Target, a nucleotide modification associated domain-containing protein: MSEGHPEFLRILKEMSDLHKKKSADYGVADDIFLNIRQSSDWGVEPWVGAMVRAGDKVVRLKAAASGSELKNEGVEDSLMDLAAYAMIALALYREGKSKNAAN

Starting nanobody (VHH): DVQLVESGGGLVQAGGSLRLSCAASGFTFSLYSMYWGRQAPGKGREWVSGINADGSIIAYASSVKGRFTISRDNAKNTLYLQMNNLKPEDTALYYCARDSGRVWNREEYWGQGTQVTVSS

Predicted starting complex, target first:
Amino acid sequence: MSEGHPEFLRILKEMSDLHKKKSADYGVADDIFLNIRQSSDWGVEPWVGAMVRAGDKVVRLKAAASGSELKNEGVEDSLMDLAAYAMIALALYREGKSKNAAN
Amino acid sequence: DVQLVESGGGLVQAGGSLRLSCAASGFTFSLYSMYWGRQAPGKGREWVSGINADGSIIAYASSVKGRFTISRDNAKNTLYLQMNNLKPEDTALYYCARDSGRVWNREEYWGQGTQVTVSS
Repeated sequence: MSEGHPEFLRILKEMSDLHKKKSADYGVADDIFLNIRQSSDWGVEPWVGAMVRAGDKVVRLKAAASGSELKNEGVEDSLMDLAAYAMIALALYREGKSKNAAN
Repeated sequence: DVQLVESGGGLVQAGGSLRLSCAASGFTFSLYSMYWGRQAPGKGREWVSGINADGSIIAYASSVKGRFTISRDNAKNTLYLQMNNLKPEDTALYYCARDSGRVWNREEYWGQGTQVTVSS
């Protein structure tokens, strides 16, 4: 009757609920990925911009693993953000492929 | 109490150079992407250049690429913008900004800015 690891599945539901809540706060017209789409200012595709931000979370997590004090954002929050950026990067990557294929 | 304080602006003749500094406090500087932006009279804010937390990724707006150089010194909590071959079109209030640091937060922190005026 097990359909996967219970904690993994619970985290997936938490991420889904969080995304739905934040999407409702921004609305469809307010492009919830706007901060990351502006990554074209970095001279990179939007999905790469999401990966740059994911990289900053890895830097933060490495500091925590080395015993550094993290203010304003703990390890769990940083892990959740890292996971979210990867999901956003995949969504943006797929969007880019759709636009290129429509040419 | 995040603070970003820009300095180094001034009046310079076209073709000249200026070096801007941004002193950061109230957060762990080395963990955040940083940006320079500018706002010319009667125009909206324009992104100029960005640098990620460990300095491994740098980008420039096409209008300044080849003339401006962004850098950071994480030991001194300071962001820099070296501006060479300045043009009258570069006249603006220059400000540094910190990335929000969170995936769902669209707000950024900005400094008050330092004025750069390039005369013909």

The site is mostly helical. The nanobody's CDR1 and CDR2 meet target Val52, Asp56, Val59 and Arg60, while its framework Trp47 lies against target Asp41 and Trp42. CDR3 forms salt bridges with target Arg53 and Asp81 and reaches a patch made of target Leu18, His19, Lys22 and Ile32. All mutations are in the nanobody, which is numbered sequentially rather than by an antibody scheme. Each mutant is made from, and compared with, the best design so far, called the parent. All structures and binding outcomes are predicted, not measured.

The first mutant, p.Tyr32Phe with p.Trp104Tyr, is a better predicted binder than the starting design. Tyr104 keeps the tryptophan's packing against target Leu18, His19, Lys22 and Ile32, and hydrogen-bonds to target His19 in place of a backbone hydrogen bond to target Tyr26. Residue 32 stays peripheral, grazing target Arg60 before and Asp56 after. The new hydrogen bond may explain the gain, but this mutant cannot separate the two mutations. Both are carried forward.

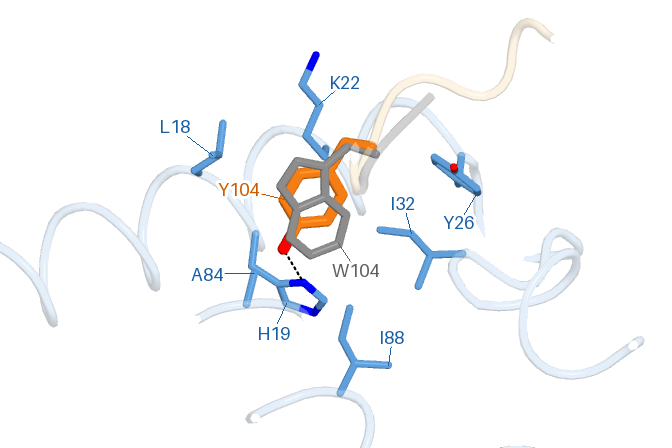
p.Trp104Tyr near target Leu18, His19, Lys22, Tyr26 and Ile32, with the old side chain gray, the new one orange and target residues blue. These views use one predicted model apiece and draw its polar contacts as dashes; the text goes by what most predictions agree on, which may be fewer bonds.

The p.Gly101Val mutant is a poorer predicted binder. Both residues make a backbone hydrogen bond to target Lys57, so the contacts do not explain the decline. Glycine may permit a CDR3 conformation that branched valine disfavors.

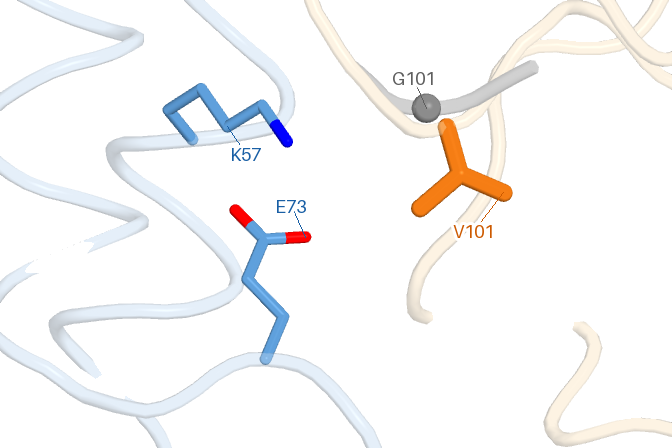
p.Gly101Val beside target Lys57 and Glu73.

With p.Arg106Lys, predicted binding is about the same, and the parent is kept. Lysine rests against target Tyr26 as the parent's arginine does, suggesting that either long, positively charged side chain can serve.

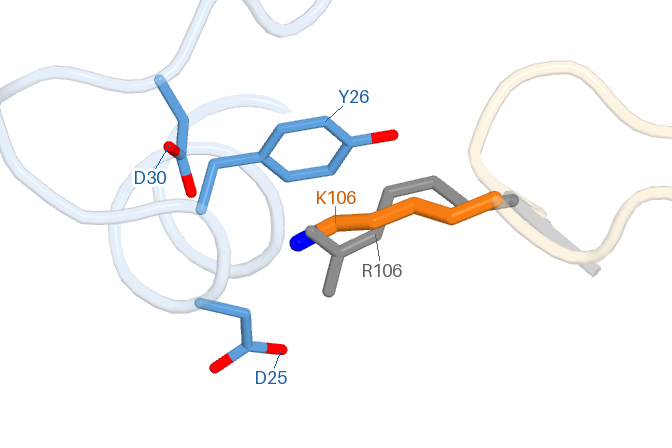
p.Arg106Lys near target Asp25, Tyr26 and Asp30.

Introducing p.Tyr104Gly gives a poorer predicted binder. Glycine makes no lasting contact with the target, giving up both the ring's packing and the hydrogen bond to target His19. The patch appears to need a side chain to cover it.

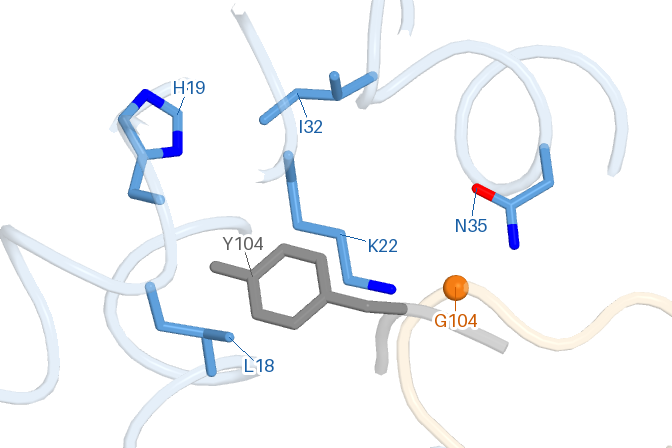
p.Tyr104Gly with target Leu18, His19, Lys22 and Ile32.

At the same position, p.Tyr104Leu yields a far poorer predicted binder. The mutant cannot be placed reliably on the target, so its contacts are unknown. Leucine lacks tyrosine's flat ring and hydroxyl, and hydrophobicity alone seems insufficient here.

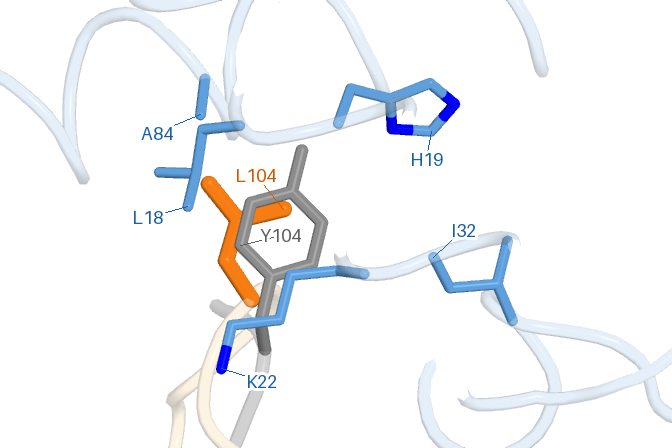
p.Tyr104Leu laid onto the parent's pose, near target Leu18, His19, Lys22 and Ile32.

The p.Ser30Gly mutant is a comparable predicted binder and is not adopted. Serine and glycine each only brush target Val59, consistent with a position at the margin of the interface.

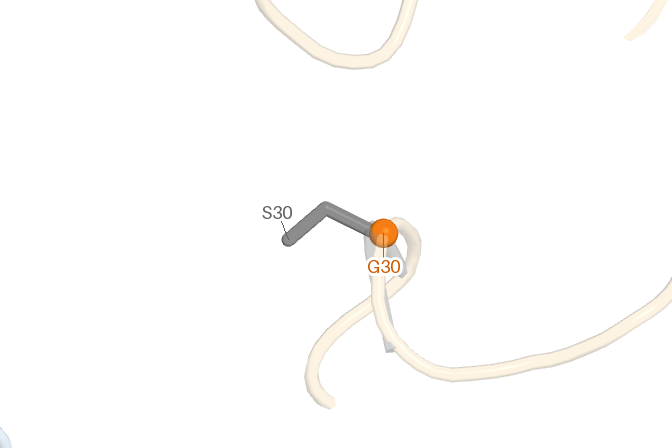
p.Ser30Gly, with no target residue close enough to be drawn.

The charge reversal p.Arg106Glu makes a poorer predicted binder. Glutamate loses the packing on target Tyr26 and finds no stable partner, and nanobody Ser33 loses its backbone hydrogen bond to target Asp56. Repulsion from nearby target Asp25 and Asp30 is a plausible cause and would fit the tolerance of lysine.

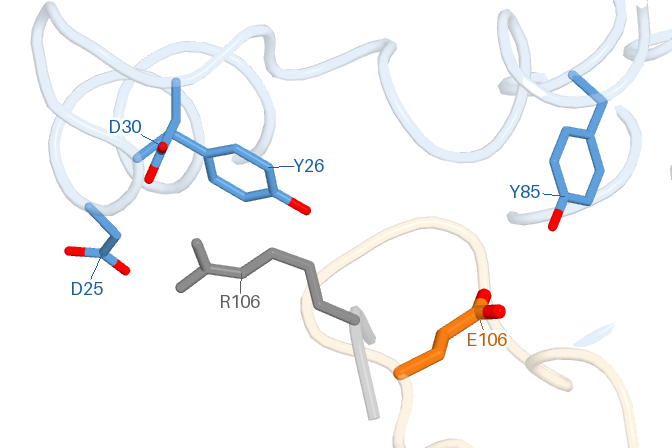
p.Arg106Glu near target Asp25, Tyr26, Asp30 and Tyr85.

With p.Arg102His, the nanobody is a poorer predicted binder. Arginine lies along target Glu73, Asp77 and Asp81 and forms a salt bridge with the last, whereas the shorter, largely neutral histidine keeps only the Glu73 contact. Reaching this acidic cluster appears to outweigh arginine's closeness to the like charge of target Lys57. A new hydrogen bond from nanobody Arg106 to the backbone of target Asp31 does not make up the loss.

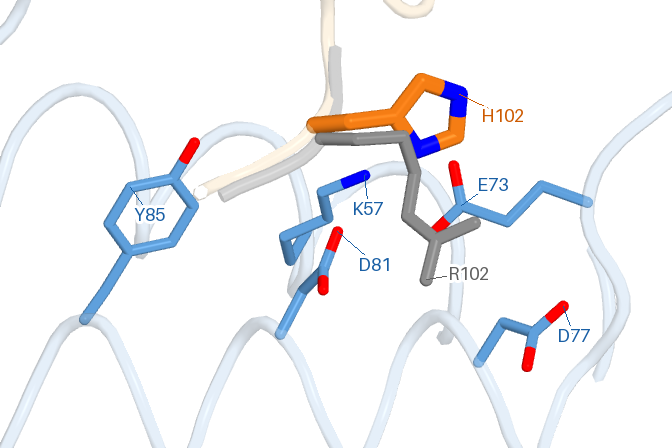
p.Arg102His among target Lys57, Glu73, Asp77 and Asp81.

Combining p.Leu31Trp with p.Tyr104Phe produces a poorer predicted binder. Residue 31 shifts its packing from target Val59 and Arg60 to Arg60, Ala63 and Leu70. Phe104 keeps target Leu18 and Lys22 and adds Ala84, but loses Ile32 and His19, including the hydrogen bond. The missing hydroxyl could be responsible, although neither mutation is tested alone.

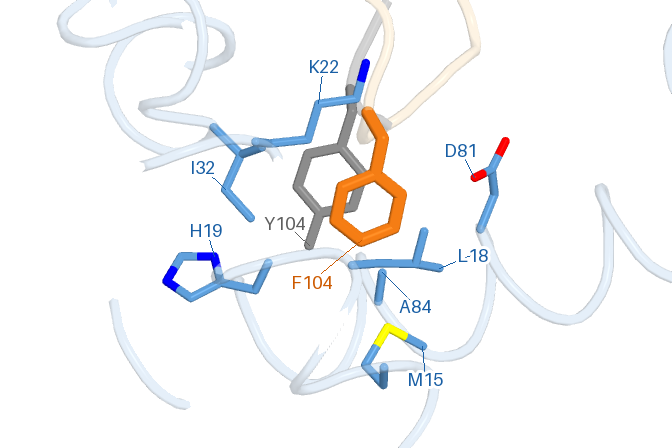
p.Tyr104Phe with target Leu18, His19, Lys22, Ile32 and Ala84.

The p.Asn52Arg mutant is a far poorer predicted binder. The parent's asparagine makes only glancing contact with target Val52 and Asp56, and the mutant has no dependable modelled pose. Arginine may be too large for the space, but there are no contacts to confirm this.

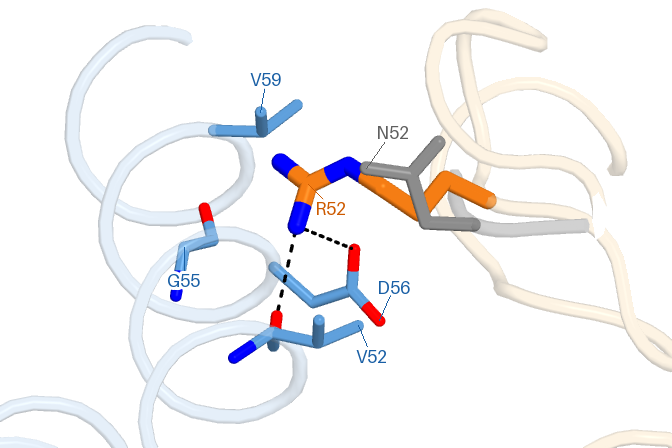
p.Asn52Arg near target Val52, Gly55, Asp56 and Val59.

Together, p.Ala53Ser and p.Arg106Glu give a poorer predicted binder. Ser53 retains the backbone hydrogen bond to target Asp56 and exchanges alanine's packing for a further hydrogen bond, while Glu106 again loses target Tyr26. Since p.Arg106Glu is unfavorable alone, it could account for the result, leaving the serine's effect unresolved.

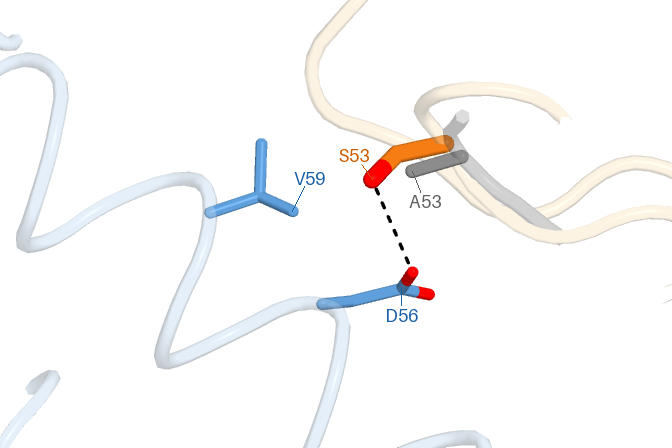
p.Ala53Ser beside target Asp56 and Val59.

The reversion p.Tyr104Trp is a poorer predicted binder than the parent. Tryptophan covers the same patch but trades the hydrogen bond to target His19 for a backbone one to target Tyr26; elsewhere, nanobody Ile57 gains contact with target Trp42. With nanobody Phe32 held constant, this comparison isolates an advantage for tyrosine, probably through its hydroxyl.

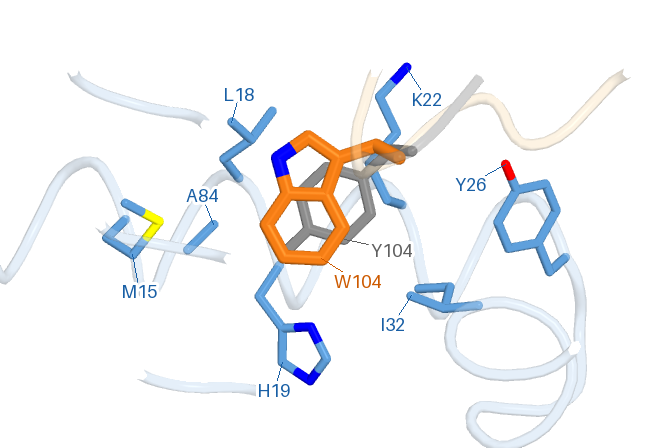
p.Tyr104Trp with target Leu18, His19, Lys22, Tyr26 and Ile32.

In CDR2, p.Ala59Phe produces a better predicted binder. The parent's alanine has no persistent target contact, whereas phenylalanine reaches target Trp42, Val44 and Val52, probably burying this hydrophobic surface. Nanobody Val103 also gains a backbone hydrogen bond to target Asp81. This mutant becomes the parent.

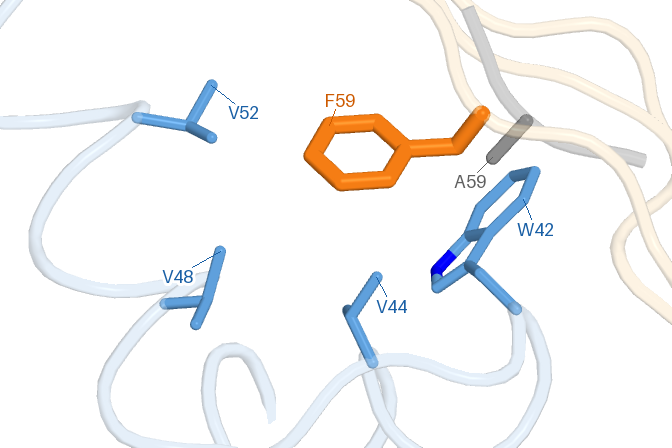
p.Ala59Phe near target Trp42, Val44, Val48 and Val52.

The p.Leu31Phe mutant is a better predicted binder and is carried forward. Leucine packs against target Val59 and Arg60; phenylalanine keeps Arg60 and extends to target Ala63 and Leu70. The ring seems to suit the arginine's flank and its nonpolar neighbors, even though nanobody Arg102 loses contact with target Asp77. Tryptophan reaches the same residues in the earlier double mutant, where p.Tyr104Phe obscures its effect.

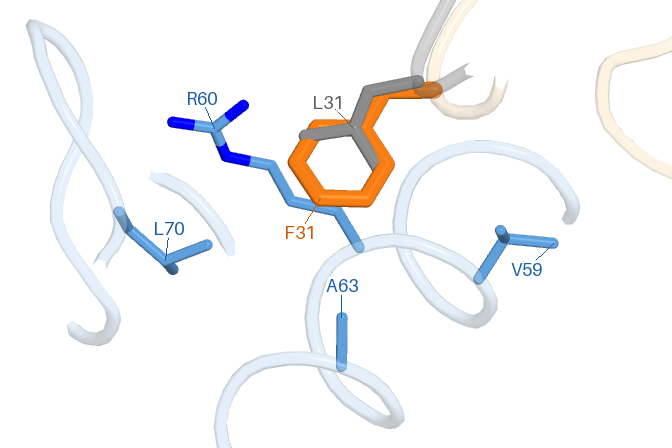
p.Leu31Phe beside target Val59, Arg60, Ala63 and Leu70.

Pairing p.Phe31Asn with p.Ala53Asn gives a far poorer predicted binder. Asn31 hydrogen-bonds to target Arg60 but gives up the ring's packing. Asn53 keeps alanine's contacts, adding a hydrogen bond to the backbone of target Asp56 and packing on target Val59. Nanobody Arg102 also regains target Asp77, now with a salt bridge. These polar gains may fail to replace the lost nonpolar contact, though either mutation could contribute to the decline.

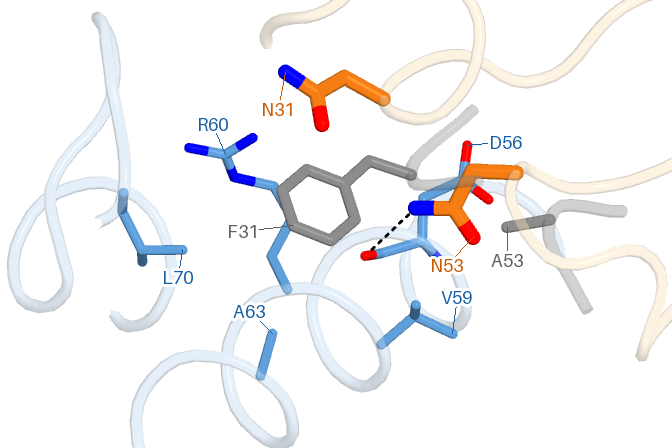
p.Phe31Asn and p.Ala53Asn with target Asp56, Val59, Arg60, Ala63 and Leu70.

With p.Gly50Met, the nanobody is a better predicted binder, and the mutation is retained. Glycine scarcely reaches target Trp42, while methionine's flexible, nonpolar chain lies against it, plausibly filling a gap beside the indole ring. Nanobody Arg106 also gains a hydrogen bond to the backbone of target Asp31.

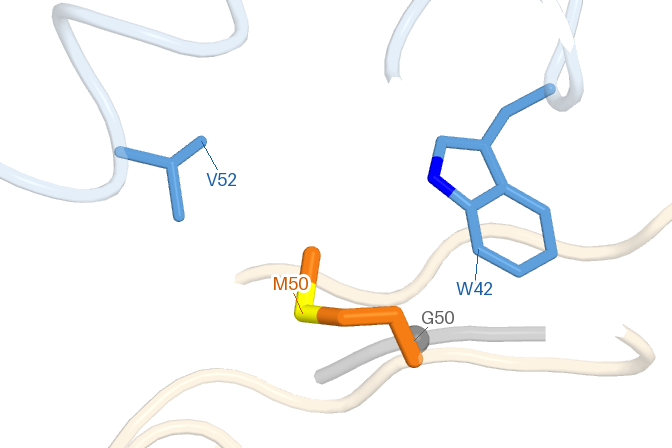
p.Gly50Met near target Trp42 and Val52.

The best design overall carries p.Leu31Phe, p.Tyr32Phe, p.Gly50Met, p.Ala59Phe and p.Trp104Tyr. It is a far better predicted binder than the starting nanobody, and its interface is modelled with confidence.

Final nanobody: DVQLVESGGGLVQAGGSLRLSCAASGFTFSFFSMYWGRQAPGKGREWVSMINADGSIIFYASSVKGRFTISRDNAKNTLYLQMNNLKPEDTALYYCARDSGRVYNREEYWGQGTQVTVSS

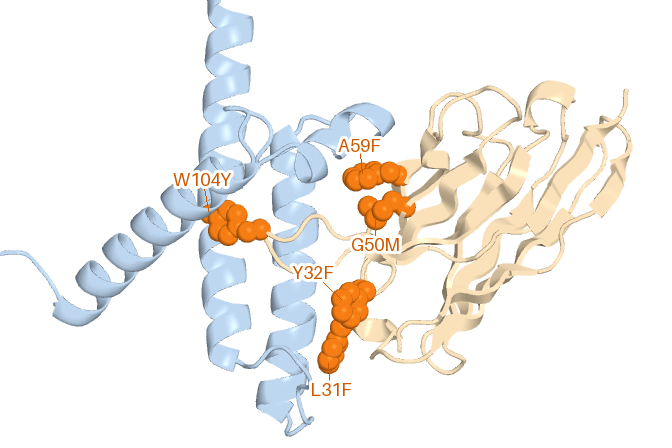
The final complex, with the target pale blue, the nanobody pale orange and side chains that differ from the start as orange spheres.

For this target, the predictions favor a binder that covers the nonpolar patches while keeping its polar anchors. In CDR3, they favor tyrosine at 104 to pack on and hydrogen-bond to target His19, arginine at 102 to pair with target Asp81, glycine at 101, and arginine or lysine at 106 against target Tyr26. Elsewhere they favor sizeable hydrophobic side chains: nanobody Met50 and Phe59 join Tyr35 and Trp47 around target Trp42, and nanobody Phe31 covers target Arg60, Ala63 and Leu70. The modelled interface also includes nanobody Asp99 paired with target Arg53, nanobody Val103 against target Asp81, Ala84 and Tyr85, and hydrogen bonds from nanobody Ser33 and Ala53 to target Asp56. Nanobody position 30 accepts serine or glycine. The predictions disfavor glycine, tryptophan and especially leucine at 104, valine at 101, histidine at 102, glutamate at 106, arginine at 52, and asparagines together at 31 and 53.